A binder at this site on bacterial trehalose 6-phosphate phosphatase had to solve a problem of mixed chemistry. The site spanned a helix and neighbouring strands, where methionine, leucine and phenylalanine side chains lay among serines and charged residues, so nonpolar surface had to be covered without leaving polar groups buried and unpaired. Every structure and effect described here came from a computational prediction rather than a measurement.

The target sequence was: MSAVPHLLEAWEELETDLARRFLYLFLDYDGTLSPIVRDPGKAVLSLCMKKRLARLSADGRCRIAIISGRSLADVRNRVGIAGIVYGGNHGLEVEGPDTAFRYPVPEASLRALDEVRERLERTLSPVYGASVEDKHSTLTVHFRNVKRGEISAVMHAVSDAVRPFLSREEIVLRAGKEVCEIRPAVQWDKGKTVLWLLERCTNAGGETPWPVCIGDDQTDEDAFLAVKDRGLTVFVGKPAGTGAHYHLRNIGDVAELLGRLAKIRKV

The starting design, an 84-residue minibinder, was: MKLNKVEKQYLIFYVEMVLEEMKDGDDPEDYKELYKYLKKLRDKLKNGDYEVDFKVAKKLMKKQSKPMMDALNDLIKEVEERNK

The two are predicted to dock like this:
């Protein structure tokens, strides 16, 4: 793979399209709009970022969807902007002004998640720093604060708890930054959510939206793949092995991008 | 070495955990080789390859002591013991 160029350094090549097209911005939250922190409850959207998003959302030729691994309620509350689309649990739950979607997770998968949650709450309770977050349609095991020598034990506990349900293909395991996620084994991902939203998006002029996907982790690679041939894809972070067209270094660069977008779109 | 379905899912998961752990590091040249190797391994496993050789991964991880690499080594030992 060739080096992935920095988006702001390539600005001249992109500026005309970014100024003139009917945009649909698909944004991750953690690590893209807010810093990744030890306590996920403290991942706060800065006032600067919120104002730039709100200004862009007021552009009739710019749509915004924030698609997060957080629960739908959590991401909506943290962003607090009316008139945009929110996706929770990696797109299993979507709500916006004229949009609502709930992926029909099989009952067997939901029962498997509930049993895994119970097992992990028991087996991880003596492990200081480990926690299980129940997002209803997914589970997240947090181990950022677990002692280095105990992390292998946490991974074994997770593996043991999920084994029967992996065997029955009711759930899957997914890696995250200092977390692991237990999700239903369904054929739905952030990429499919992006495509679903694009199919339902038109403006008064009947224009086809031009997707711009920005994110910092593996679930965003699904979105990048989904729109690679029809839109703009942007990885946030060190671009080792991303499929995105461009990268931004950090959330500061994301804020700069949103500020430039608001300016060239005259909002 | 042949993997069953669950071992494959575990291996993909643990390799991805190591890759996530490495994204935060500014580690030296040996780390670059491990990262490249593990990405290829993950991609092969996702594309249906069930035969794996861990010699290279074990050699490269031996220089490092990180929590996810330790967990992956434990999994590899378990898979190797079951294939004896």
């Amino acid at each position: 793979m060739s080096a992935v160029p920095h988006l702001l350094e390539a600005w001249e090549e992109l500026e005309t399209d970014l100024a003139r097209r009917f945009l649909y911005l698909f944004l991750d939250y953690d690590g893209t709009l807010s810093p990744i922190v030890r306590d996920p409850g403290k991942a706060v959207l800065s006032l600067c970022m919120k104002k730039r998003l709100a200004r862009l959302s007021a552009d009739g030729r710019c749509r915004i969807a924030i698609i997060s691994g957080r629960s739908l309620a959590d991401v909506r509350n943290r962003v607090g902007i009316a008139g945009i689309v929110y996706g929770g649990n990696h797109g299993l739950e979507v709500e916006g002004p004229d949009t609502a979607f709930r992926y029909p997770v099989p009952e067997a998968s939901l029962r498997a998640l509930d049993e895994v949650r119970e097992r992990l709450e028991r087996t991880l309770s003596p492990v200081y720093g480990a926690s299980v977050e129940d997002k209803h349609s997914t589970l997240t095991v947090h181990f950022r604060n677990v002692k280095r020598g105990e992390i292998s034990a946490v991974m074994h506990a997770v593996s043991d708890a999920v084994r029967p349900f992996l065997s029955r293909e009711e759930i899957v395991l997914r890696a995250g930054k200092e977390v692991c996620e237990i999700r239903p084994a369904v054929q739905w991902d952030k990429g499919k959510t992006v495509l679903w939203l694009l199919e339902r998006c038109t403006n008064a002029g009947g224009e086809t939206p031009w997707p711009v996907c920005i994110g910092d982790d593996q679930t965003d690679e699904d979105a990048f793949l989904a729109v690679k041939d029809r839109g703009l894809t942007v990885f946030v972070g060190k671009p080792a092995g991303t499929g995105a067209h461009y990268h931004l270094r950090n959330i500061g660069d994301v804020a700069e991008l949103l500020g430039r977008l608001a300016k060239i779109r005259k909002v | 070495m042949k993997l069953n379905k669950v071992e494959k899912q575990y291996l993909i998961f643990y390799v991805e955990m190591v890759l996530e752990e490495m994204k935060d590091g500014d580690d030296p040249e040996d780390y670059k080789e491990l990262y490249k190797y593990l990405k290829k391994l993950r991609d092969k496993l996702k594309n249906g390859d069930y035969e794996v050789d861990f010699k290279v991964a074990k050699k490269l991880m031996k220089k490092q002591s990180k929590p996810m690499m330790d967990a992956l080594n434990d999994l590899i030992k378990e898979v190797e013991e079951r294939n004896k």

This design met the target mainly through its first and fourth helices. It served as the initial baseline, meaning the best design so far, from which each variant was made and against which it was judged.

The first variant combined F13I and D24Q. In the binder's first helix, F13 had rested against target M155, L173, R174, A175 and C180, while loop residue D24 formed a salt bridge with target K177. With both replacements, the binder was predicted to grip the target worse. I13 reached only L173 and R174, and Q24 scarcely met K177. Either the reduced packing or the lost charge pair could have been responsible.

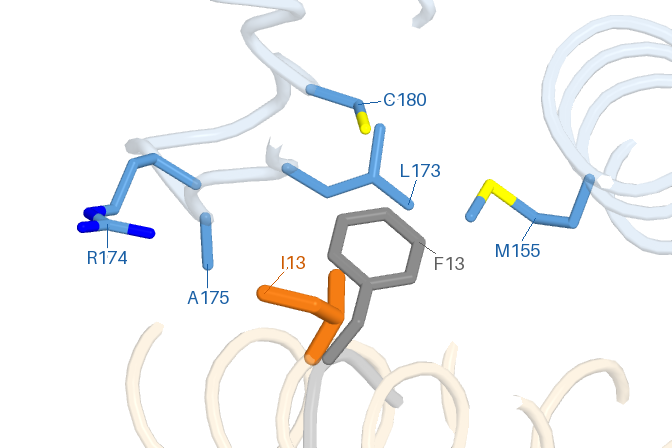
Binder replacement F13I, with the old side chain in gray, the new one in orange, and target M155, L173, R174, A175 and C180 in blue. These views use one predicted model apiece and draw its polar contacts as dashes; the discussion ignores those that don't recur across predictions.

M17I altered a first-helix methionine that lay against target F143 and A175. With this replacement, the modelled binder held the target less firmly. Isoleucine kept both partners, so the local contacts did not explain the decline, although its branched shape may have fitted less well than flexible methionine.

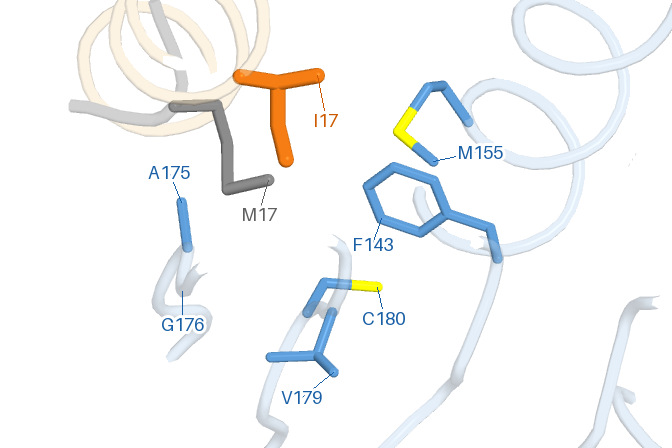
Binder replacement M17I beside target F143, M155, A175 and C180.

F13P replaced the ring that spanned target M155 and the strand residues around A175. According to the structural model, it decreased binding. Proline touched only target L173 and R174, and binder Y10 and Y14 lost their hydrogen bonds to target S159. Proline covered less surface and may also have distorted the helix.

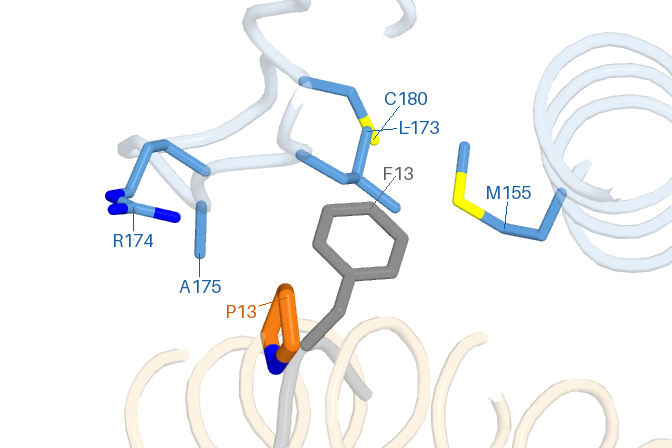
Binder replacement F13P beside target M155, L173, R174, A175 and C180.

F13Q put an amide in place of the same ring, at the same largely nonpolar patch. Given this replacement, the binder was expected to bind far worse. No reliable bound structure emerged, so new contacts could not be assigned. Together, the results at position 13 suggested a need for a large hydrophobic side chain.

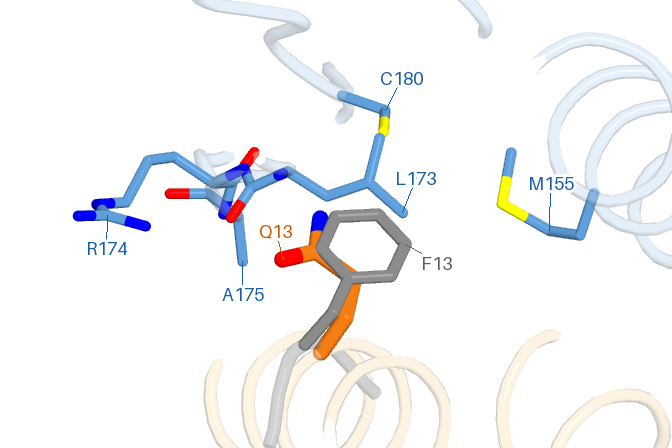
Binder replacement F13Q with target M155, L173, R174, A175 and C180.

In the fourth helix, P67F replaced a proline that sat against target R148 and I151. The predicted grip was about the same, and the baseline was retained. Phenylalanine contacted target I151, S152 and M155, while binder Y14 lost its contacts with M155 and S159. The gains and losses may have cancelled.

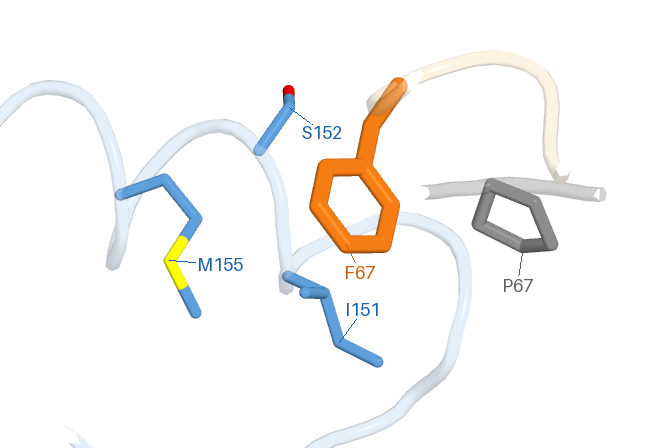
Binder replacement P67F near target I151, S152 and M155, with the old binder laid onto the new pose.

The next variant paired K23R with A71V. K23, in the first helix, had no stable target partner, whereas A71, in the fourth, touched target M155. With this pair, the binder was computed to hold the target more firmly. R23 still made no lasting contact, but V71 reached target S152 as well as M155. Better filling of that space was the plausible explanation, although neither replacement was tested alone. Both were carried into the new baseline.

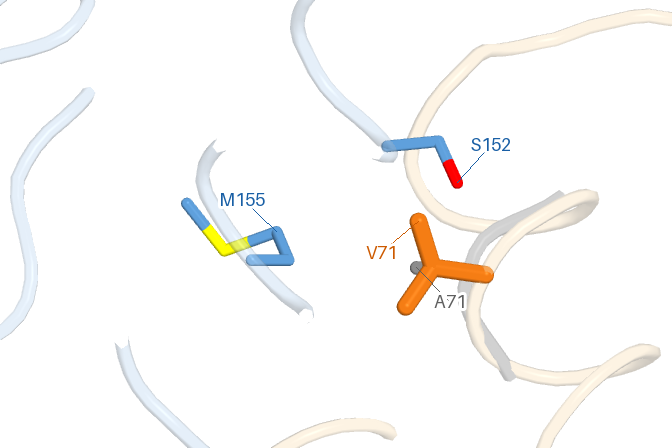
Binder replacement A71V beside target S152 and M155.

Q9F and S65A were then introduced together. First-helix Q9 had leaned on target L166, and loop residue S65 made a backbone hydrogen bond to target R148. In the model, the pair decreased binding. A65 preserved that bond, which needed no serine hydroxyl, while F9 only grazed L166. The ring may have fitted poorly, but its effect could not be separated from that of S65A.

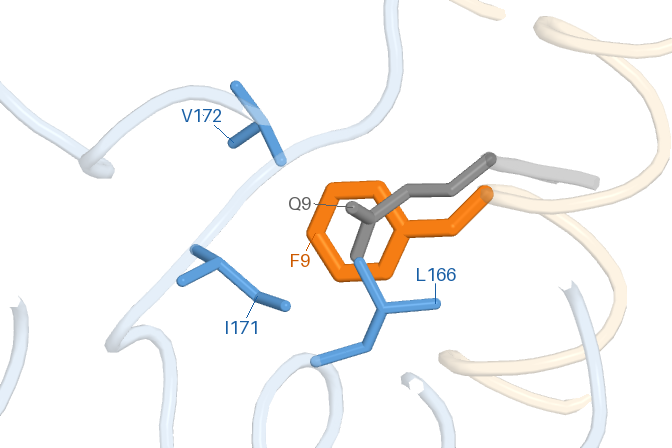
Binder replacement Q9F beside target L166, I171 and V172.

M17V shortened the side chain that met target F143 and A175. With valine there, the binder was expected to bind far worse. V17 lost F143 and hardly reached A175, and the salt bridge from binder D24 to target K177 disappeared. Alongside M17I, this suggested that branching near the backbone was unfavorable, especially in a shorter side chain.

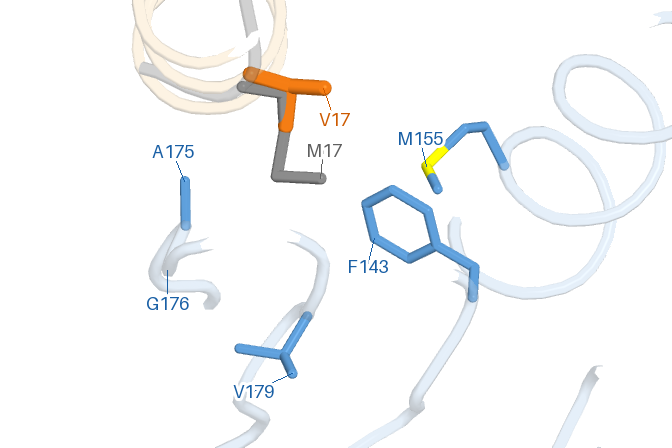
Binder replacement M17V beside target F143, M155, A175, G176 and V179.

D24F replaced the loop aspartate that paired with target K177 but also lay near the like charge of target E178. This binder was predicted to grip about as well as the baseline, which was kept. F24 found no consistent partner. Relief of the repulsion may have offset the lost salt bridge, or the position may have contributed little.

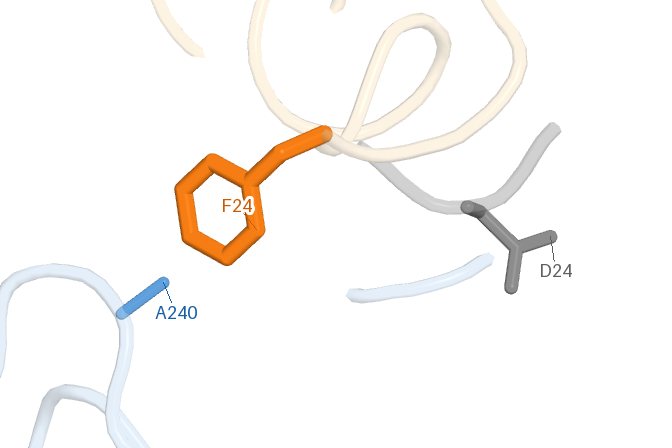
Binder replacement D24F and target A240, with the old binder laid onto the new pose.

P67D placed a carboxylate where proline had met target R148 and I151. The modelled binder held the target less firmly. D67 hydrogen-bonded to the target backbone at G149 and S152 and touched I151, while binder Y14 lost its contacts with target M155 and S159. Because P67F had shed the same Y14 contacts without a net penalty, the cost of drawing a charge out of water seemed a possible cause.

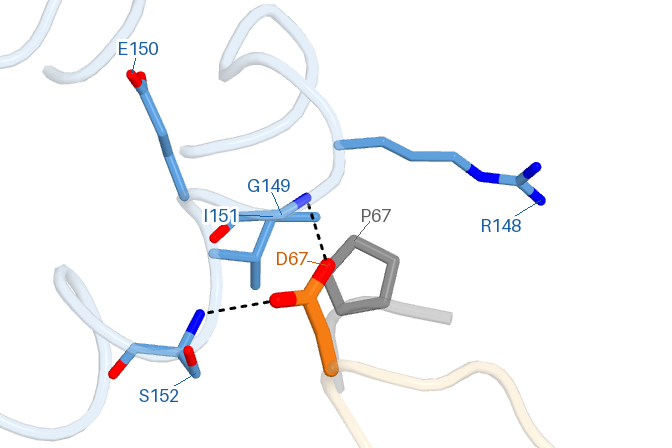
Binder replacement P67D beside target R148, G149, E150, I151 and S152.

Another variant combined E16F and D74Q. First-helix E16 had only brushed target A175, while fourth-helix D74 lay against target H156 and hydrogen-bonded to it. According to the structural model, the pair greatly decreased binding. F16 covered target A175 and G176, Q74 met target R163 instead of H156, and the binder shifted on the site. Added bulk or the lost hydrogen bond might have displaced it.

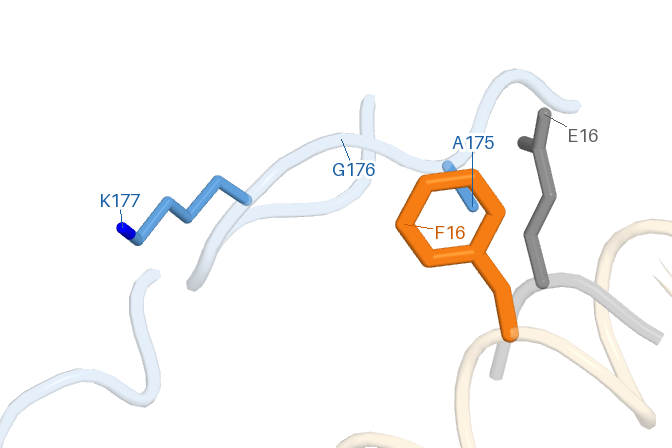
Binder replacement E16F near target A175, G176 and K177, with the old binder laid onto the new pose.

M17W and V71L enlarged the residues facing target F143 and A175, and target S152 and M155, respectively. Given both, the binder was expected to bind worse. L71 kept its partners, but W17 left A175 to lie against F143, I151 and M155, and binder Y14 lost its contacts with target M155 and S159. Crowding around M155, from either replacement, was a reasonable inference.

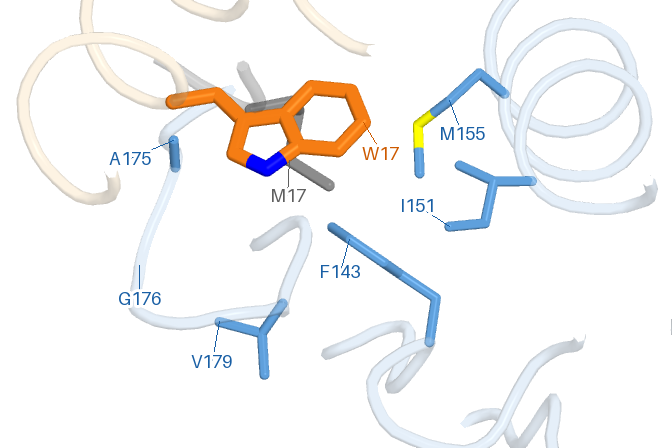
Binder replacement M17W beside target F143, I151, M155 and A175.

E78A trimmed a fourth-helix glutamate that made only glancing contact with target H156. The predicted grip was essentially unchanged, and the baseline stood. Alanine made no persistent contact, consistent with a peripheral role for this position.

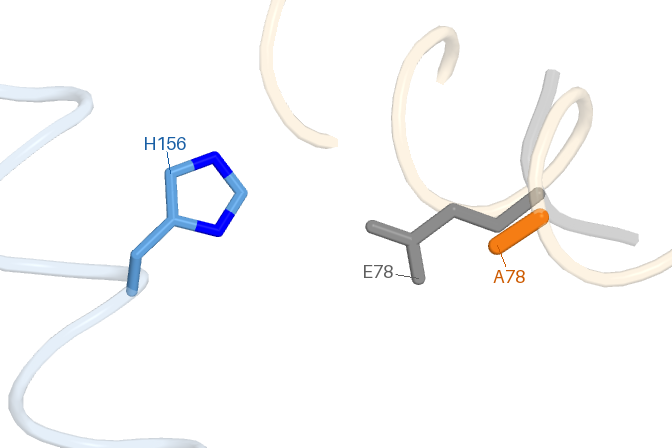
Binder replacement E78A near target H156.

Q9F was also combined with K66E. Q9 had rested on target L166, and loop residue K66 had just reached target R148. With this pair, the binder was computed to hold the target far less firmly. F9 contacted L166 and E66 formed a salt bridge with R148, but the binder moved, and its Y14 lost a hydrogen bond to the backbone of target M155. The shift may have outweighed the new charge pair. Both variants containing Q9F had declined, though neither isolated it.

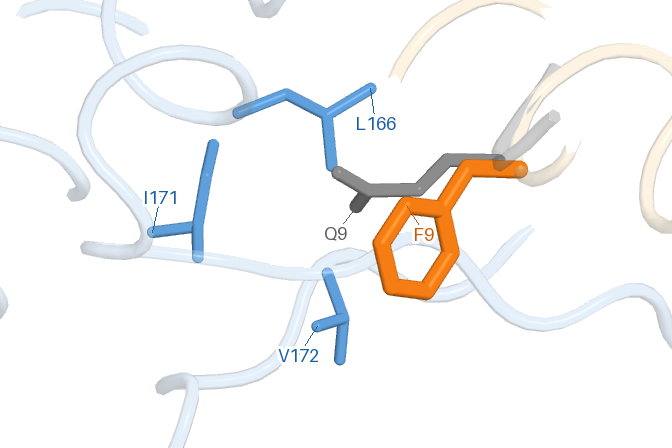
Binder replacement Q9F with target L166, I171 and V172.

Y10L replaced a first-helix tyrosine that hydrogen-bonded to the backbone of target S159 and lay against S159, R163, L166 and L173. According to the structural model, it increased binding, and it was carried forward. Leucine retained only R163 and L166, and binder Y14 no longer rested on target M155. These losses did not explain the gain, though a smaller side chain may have sat more comfortably against the target helix.

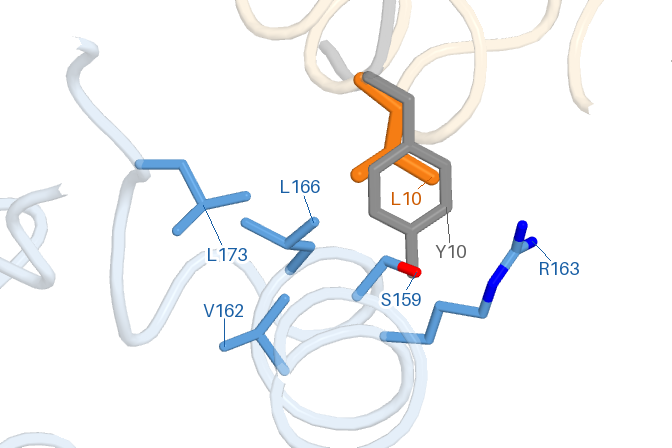
Binder replacement Y10L beside target S159, V162, R163, L166 and L173.

The best design overall carried Y10L, K23R and A71V. Its interface was modelled with confidence, and it was predicted to bind better than the starting design.

Its sequence was: MKLNKVEKQLLIFYVEMVLEEMRDGDDPEDYKELYKYLKKLRDKLKNGDYEVDFKVAKKLMKKQSKPMMDVLNDLIKEVEERNK

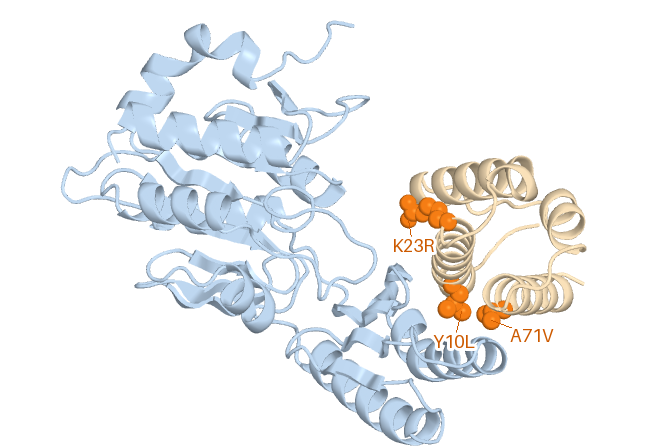
The final complex, with the target in pale blue, the binder in pale orange, and side chains that differ from the start as orange spheres.

Overall, the predictions favored a binder whose hydrophobic side chains were closely matched in size to the site. In the first helix, this meant an aromatic ring at position 13 against target L173, R174, A175 and C180, a long, unbranched methionine at 17 against F143 and A175, and leucine rather than tyrosine at 10 against R163 and L166. In the fourth helix, binder M68 and V71 covered target M155, with valine supported only in combination with K23R, and position 67 accepted proline or phenylalanine better than aspartate. Polar contacts surrounded this core, including those from binder K5, Y14 and D74 to target E169, S159 and H156, respectively, while the binder's charges at 24 and 78 appeared dispensable. The predictions argued against smaller or polar residues at 13, against branching near the backbone at 17, and against assuming that an added ring or salt bridge would strengthen binding.